# Fitting a minibinder to adenylate kinase

This site on a Bacillaceae adenylate kinase poses a mixed chemical problem: its helices expose oily and aromatic side chains among lysines and arginines. A binder must cover the nonpolar surface while leaving the charges access to water or a partner. All structures and outcomes here are computed, and none has been tested by experiment.

Target: MKRIMVLGVSAGVGKSTFARKMGEALQLNVYHLDALYWKPGWVEASLEEFKDAQREIVKKENWIIEGNYSKTFDIRSKRADTIIYLELPRYICLYRAVKRWLMNIGKTRSDMGAECKEKLDWEFLKYIYTTYKSRKRNMKERLHTLQIYDHINEIIYLRSKYEIKSYLDSLQREKDRSFIIHS

Starting binder: MIDFADLTPEQRAFLSAMLELFRRLAEGDDDDDKEDLERFIAALERAARSGSPEDLQALYDLLERLDQ

Predicted structure:
Amino acid sequence: MKRIMVLGVSAGVGKSTFARKMGEALQLNVYHLDALYWKPGWVEASLEEFKDAQREIVKKENWIIEGNYSKTFDIRSKRADTIIYLELPRYICLYRAVKRWLMNIGKTRSDMGAECKEKLDWEFLKYIYTTYKSRKRNMKERLHTLQIYDHINEIIYLRSKYEIKSYLDSLQREKDRSFIIHS
Amino acid sequence: MIDFADLTPEQRAFLSAMLELFRRLAEGDDDDDKEDLERFIAALERAARSGSPEDLQALYDLLERLDQ
């Protein structure tokens, strides 16, 4: 697998962490769509800037791109050879949103949010709660449709913390074996 | 460790709204681990009521355990 989309059912499923660990195990560059979409100071990129940034990335032979952003999905899916879908229960996604809010209001060292805040507000929590079921359904339908296309070799569904952890562990074991053999 | 301050009135109101949302989730027909959800709701209620750094830390520590 060389061109990988990492998708999730909701915010709080852990797409960014998964993509980063996968990139380390596979030695692939990882691109986070949020980093392309949000400019410093919470300024949104224009749709064309966002699309153009993705078009430049997907030209490469190797990449991991994490994020859903349905309006630009086709740019990535036309070149992807693998799709990974992360699904956790709604209450887990909500727990992680609350935890992130606590970290933001706490007086910890925050290197990742000086200009871009991860502050959860009430509207964001309501958004997760109210849209989870429809987003889950829509993604299942989209992935089912994509299964019949020739260029996608594999769609991997990871639907629990155990499945996610086991999959990442298996990638790391393969890397360790390959490193020993080929170093 | 997180260094929490006392919650502002606005932050307390936000926790109270969260508490109501999670109570509705617990009443749903979802096949969730209700025991963990009830523990979380109790910790959230204490933090919303007190606004204290100690209760905020306890809530965070519980979320760390539930995430692992």

The binder has three helices and 68 residues, so every higher residue number belongs to the target. Each trial makes replacements in the incumbent, the best binder so far, and is judged against it.

## Alanine 5 to arginine, leucine 21 to phenylalanine, phenylalanine 22 to tyrosine

Problem: What do larger helix 1 side chains and a loop charge do?

Solution: Predicted binding is sharply reduced. Phe21 reaches additional target residues, while Tyr22 hydrogen-bonds to Leu94's backbone but loses Tyr95. Burying a hydroxyl may be costly, though no replacement is tested alone. Arg5 finds no lasting partner.

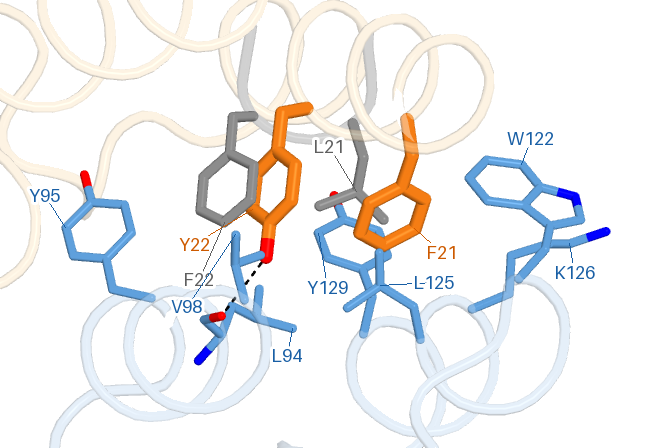
Phenylalanine 22 to tyrosine and leucine 21 to phenylalanine near Leu94 and Trp122, with old side chains gray, new orange and target residues blue. Here and below, any dashes link polar atoms that lie close in one sampled model; the text goes by what most predictions agree on, which may be fewer bonds.

## Phenylalanine 14 to tyrosine, methionine 18 to glutamate, leucine 25 to glutamine, aspartate 67 to glutamate

Problem: How does a more polar helix 1 fare, alongside a longer acid?

Solution: The set is predicted to destabilize the complex severely, leaving no reliable placement. Phe14, Met18 and Leu25 normally cover nonpolar residues, including Trp101 and Tyr129, that probably compensate polar groups poorly for lost water.

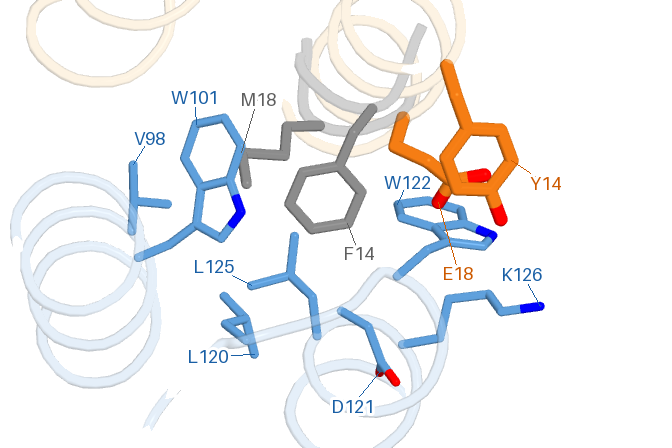
Phenylalanine 14 to tyrosine and methionine 18 to glutamate, overlaid on the incumbent's pose near Trp101 and Trp122.

## Phenylalanine 14 to leucine, alanine 17 to valine, leucine 21 to alanine

Problem: What follows from redistributing bulk along helix 1?

Solution: Predicted binding is greatly reduced, and the binder's position becomes uncertain. All three original residues touch Trp122; alanine may be too short to replace Leu21 between it and Tyr129.

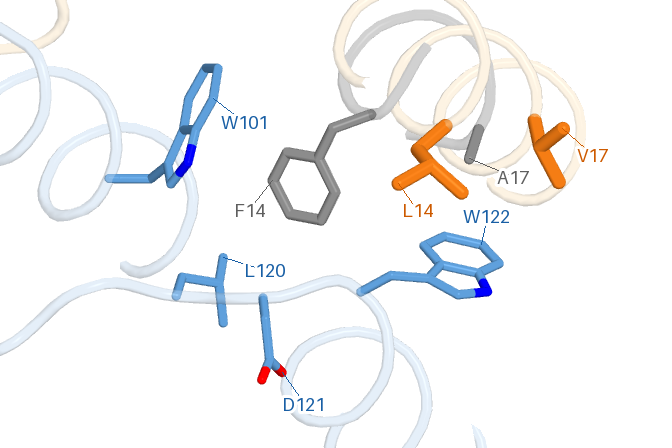
Phenylalanine 14 to leucine and alanine 17 to valine, overlaid on the incumbent's pose near Trp101 and Trp122.

## Arginine 24 to phenylalanine, tyrosine 60 to glutamine, leucine 63 to glutamine, leucine 66 to tyrosine

Problem: What comes of new amides and rings, mostly on helix 3?

Solution: They are predicted to destabilize the complex strongly, and no trustworthy arrangement emerges. Glutamines plausibly substitute poorly for Tyr60 against Leu102 and Met103, and for Leu63 against Tyr95 and Val98.

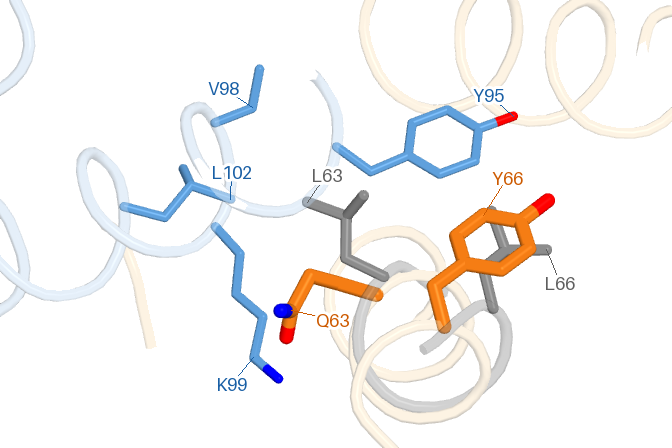
Leucine 63 to glutamine and leucine 66 to tyrosine, overlaid on the incumbent's pose near Tyr95 and Val98.

## Phenylalanine 14 to isoleucine, alanine 17 to glycine, leucine 21 to isoleucine

Problem: How does helix 1 fare with isoleucines flanking a glycine?

Solution: Predicted binding is improved, making this the incumbent. Ile14 retains Trp101 and Trp122, Gly17 withdraws from Trp122, and Ile21 adds Leu125 and Lys126. Glu10 gains a salt bridge to Lys119. Together, the replacements may fit around Trp122 better.

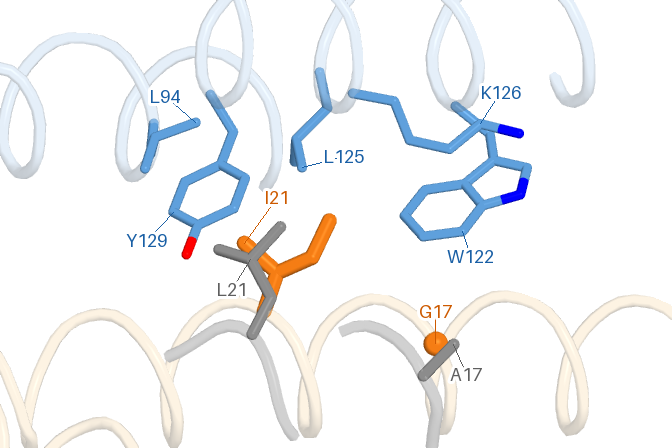
Leucine 21 to isoleucine and alanine 17 to glycine near Trp122, Leu125 and Tyr129.

## Aspartate 3 to asparagine, aspartate 6 to asparagine, leucine 63 to isoleucine

Problem: What if the opening loop loses two charges and helix 3 gains an isoleucine?

Solution: Predicted binding is steeply reduced. Position 3 loses its salt bridge to Arg109, and position 63 stops packing against Tyr95 and Val98, despite a backbone hydrogen bond with Tyr95. Either loss could matter.

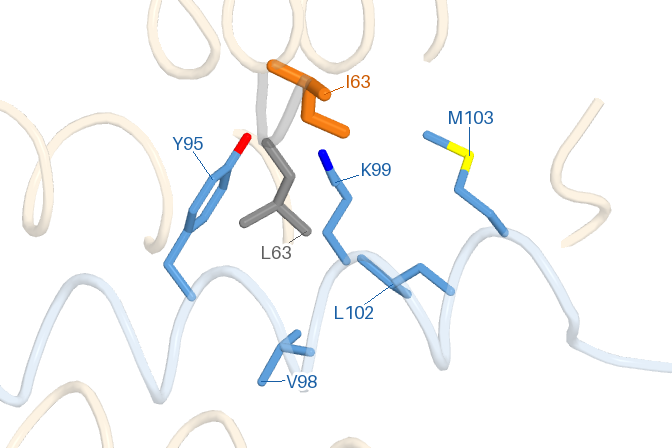
Leucine 63 to isoleucine beside Tyr95, Val98 and Lys99.

## Methionine 18 to aspartate, leucine 59 to tyrosine, leucine 66 to serine

Problem: How do polar groups suit these helical positions?

Solution: They are predicted to destabilize the complex greatly, with no dependable binding mode. Met18 ordinarily nestles among Val98, Trp101, Trp122 and Leu125, probably poor surroundings for a short acid.

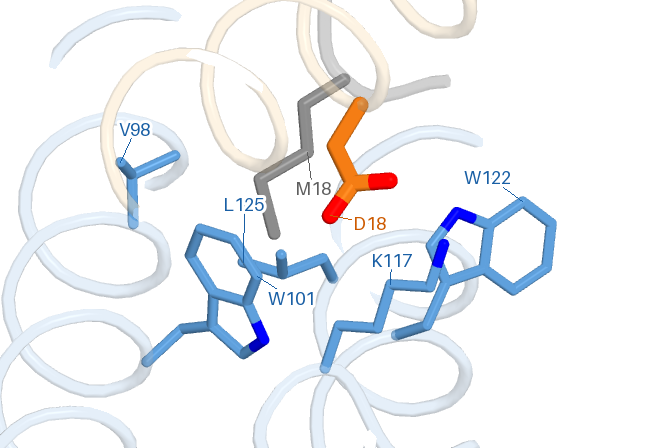
Methionine 18 to aspartate among Val98, Trp101 and Trp122.

## Glutamine 11 to phenylalanine, phenylalanine 40 to tryptophan, glutamine 68 to glutamate

Problem: What do extra aromatic bulk and a terminal acid bring?

Solution: Predicted binding is reduced. On helix 1, Phe11 reaches Ile105 but forfeits Trp101 and glutamine's hydrogen bond to Glu118. On helix 2, Trp40 loses Tyr95. Glu68 preserves the backbone bond with Lys161.

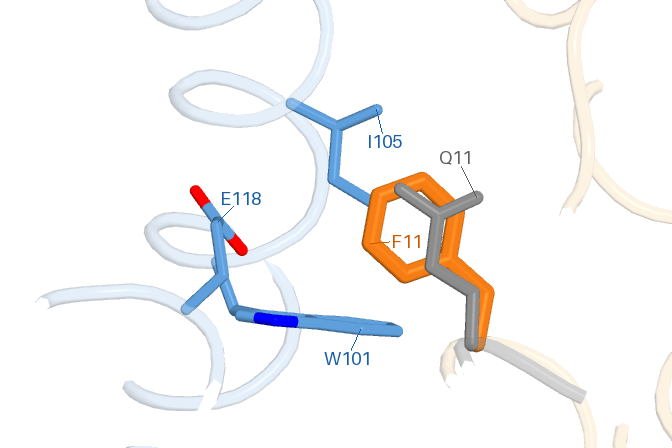
Glutamine 11 to phenylalanine near Trp101, Ile105 and Glu118.

## Isoleucine 2 to proline, leucine 19 to alanine, leucine 37 to valine, leucine 63 to isoleucine

Problem: How does Ile63 fare alongside three smaller residues?

Solution: The combination is predicted to stabilize the complex and becomes the incumbent. Ile63 now keeps Tyr95, Val98 and Lys99, so isoleucine can fit here. Pro2 and Val37 touch less than their predecessors, and Ala19 has no steady contact. The benefit may be indirect: Leu25 gains Arg90 and Leu94.

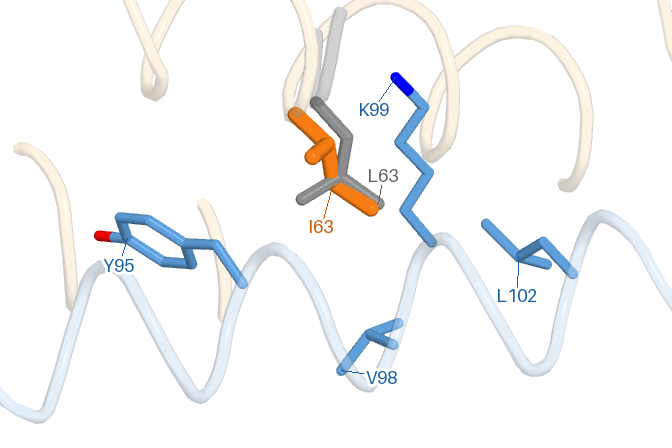
Leucine 63 to isoleucine near Tyr95, Val98 and Lys99.

## Aspartate 3 to glutamate, aspartate 30 to glutamate, leucine 44 to arginine

Problem: What happens with longer loop acids and a helix 2 arginine?

Solution: Predicted binding is heavily reduced, with no convincing placement. Lengthening may disturb Asp30's salt bridge to Arg90 or Asp3's backbone bond to Gly106. Leu44 only grazes Val98, so arginine might instead upset the binder's fold.

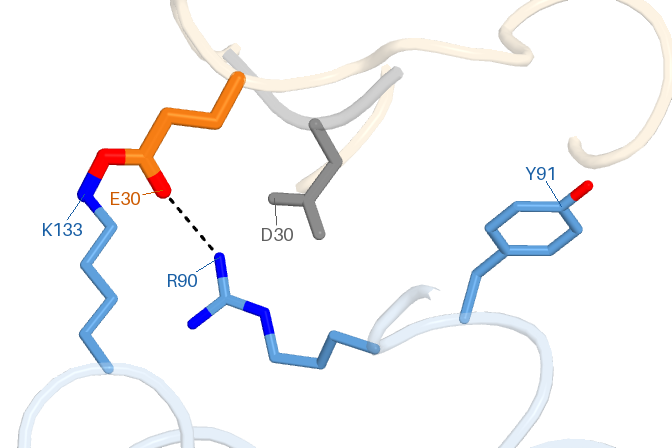
Aspartate 30 to glutamate near Arg90, Tyr91 and Lys133.

## Alanine 5 to glutamate, alanine 13 to glutamate, alanine 26 to leucine

Problem: Does enlarging three alanines matter?

Solution: Predicted binding is essentially unchanged, and the incumbent stays. Glu13 and Leu26 remain off the interface. Glu5 pairs with Arg109, but competition from water may limit that loop bridge's value.

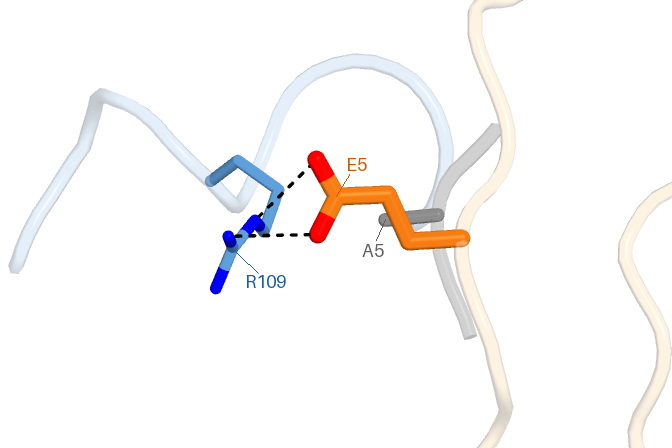
Alanine 5 to glutamate beside Arg109.

## Methionine 1 to glutamate, alanine 13 to glutamate, arginine 24 to aspartate

Problem: How does a more negative binder fare?

Solution: Predicted binding is markedly reduced. None of the new acids holds a target contact, and helix 1 packing shifts: Met18 loses Val98, Ile21 loses Leu125, and Phe22 trades Tyr95 for Tyr129. Arg24, which merely brushes Tyr129, may matter indirectly.

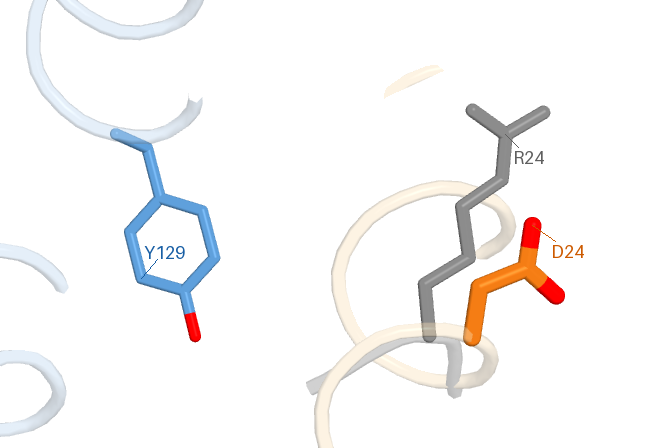
Arginine 24 to aspartate beside Tyr129.

## Arginine 24 to tryptophan, aspartate 36 to serine, tyrosine 60 to phenylalanine

Problem: What does lowering polarity on each helix do?

Solution: It is predicted to destabilize the complex substantially. Phe60 keeps tyrosine's partners and the other two positions remain marginal, so their contacts explain little. Elsewhere, Gln11 loses its hydrogen bond to Glu118.

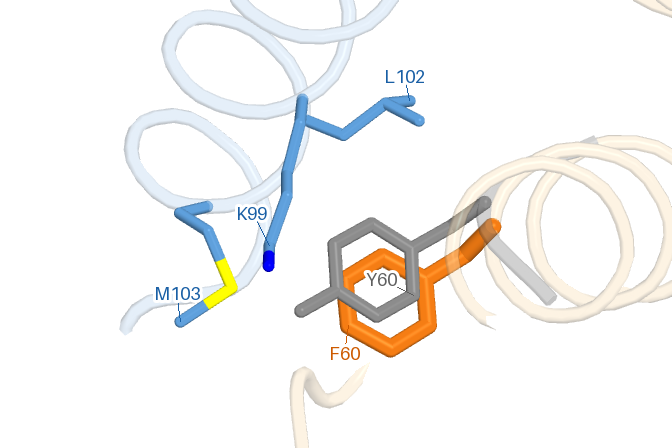
Tyrosine 60 to phenylalanine near Lys99, Leu102 and Met103.

## Proline 2 to asparagine, glutamine 11 to tyrosine, arginine 24 to lysine, isoleucine 63 to methionine

Problem: How do these scattered replacements add up?

Solution: Predicted binding is much reduced. Asn2 and Met63 preserve their predecessors' contacts, but Tyr11 loses Glu118. Phe4 also leaves Ile105 and Ile14 leaves Trp122, suggesting that this end of the interface loosens.

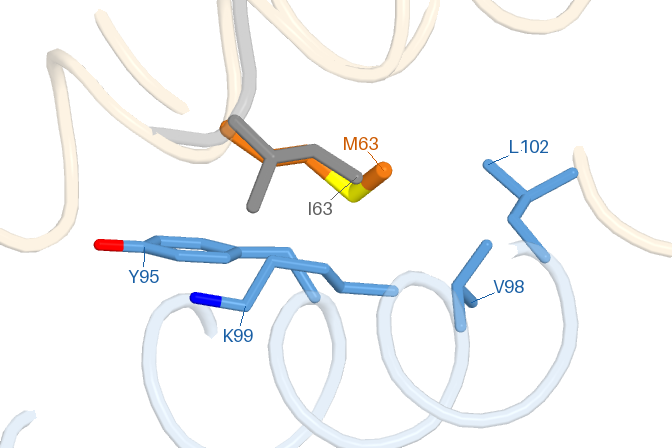
Isoleucine 63 to methionine near Tyr95, Val98 and Lys99.

## Leucine 7 to alanine, aspartate 32 to glycine, phenylalanine 40 to isoleucine

Problem: What results from trimming side chains in two loops and helix 2?

Solution: Predicted binding is improved, and all three carry forward. Ile40 keeps Tyr95 but releases Val98, while Ala7 and Gly32 touch little or nothing. Phe22 and Val37 gain Tyr91 and Gln11 gains Ile105, so less bulk may let neighbours settle closer.

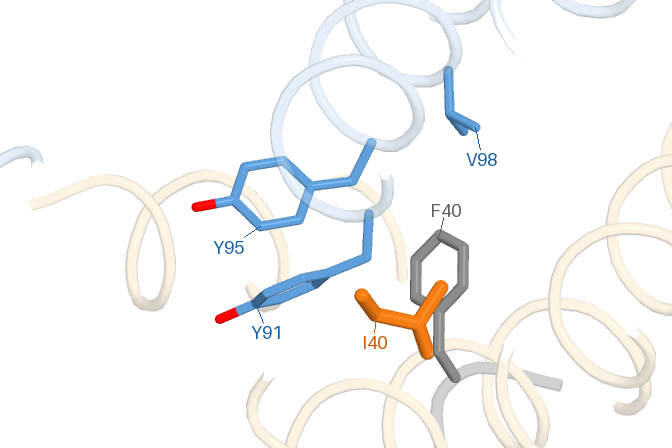
Phenylalanine 40 to isoleucine near Tyr91, Tyr95 and Val98.

## Methionine 18 to isoleucine, arginine 24 to asparagine, leucine 44 to phenylalanine, glutamate 64 to arginine

Problem: What if nonpolar shapes and charges change together across the helices?

Solution: The set is predicted to destabilize the complex severely. Ile18 and Phe22 lose Val98, although Phe44 reaches it. Arg64 gives up glutamate's salt bridge to Lys99 and may repel that lysine.

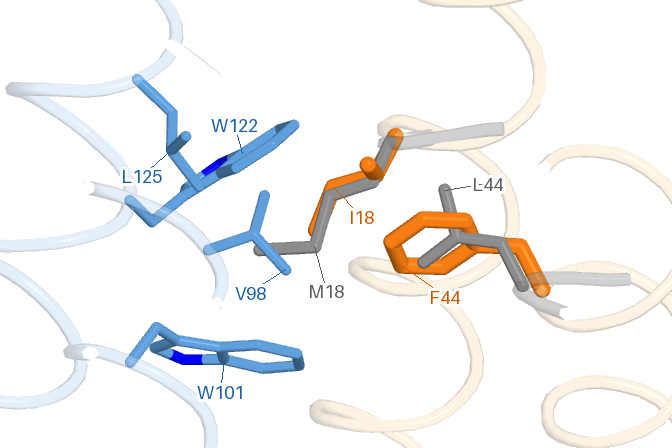
Methionine 18 to isoleucine and leucine 44 to phenylalanine near Val98 and Trp101.

## What this target wants

The best design comes from the trial introducing Ala7, Gly32 and Ile40. It inherits Pro2, Ile14, Gly17, Ala19, Ile21, Val37 and Ile63, and its confidently modelled interface has greatly improved predicted binding over the start.

Final binder: MPDFADATPEQRAILSGMAEIFRRLAEGDDDGDKEDVERIIAALERAARSGSPEDLQALYDLIERLDQ

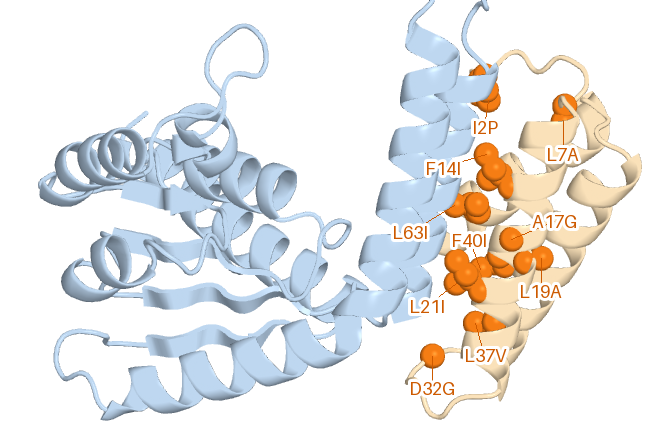
The final complex, with the target pale blue, the binder pale orange and side chains differing from the start as orange spheres.

The predictions favor a continuous nonpolar face. Ile14, Met18 and Ile21 cover the target's Trp101 and Trp122 region; Phe22, Leu25, Ile40 and Ile63 cover Tyr91, Tyr95 and Val98; and Phe4, Leu59 and Tyr60 meet Leu102. Isoleucine suits positions 14, 21, 40 and 63, although each arrives with other replacements and none earns sole credit.

Around that face, the predictions favor acids opposite target bases: Glu10 with Lys119, Asp30 with Arg90, Glu64 with Lys99, and Asp67 with Arg96. They also favor keeping Gln11's amide for Glu118 and, for less clear reasons, Arg24. They disfavor combinations that put polar groups into the nonpolar face, add aromatic bulk or scatter new charges without partners.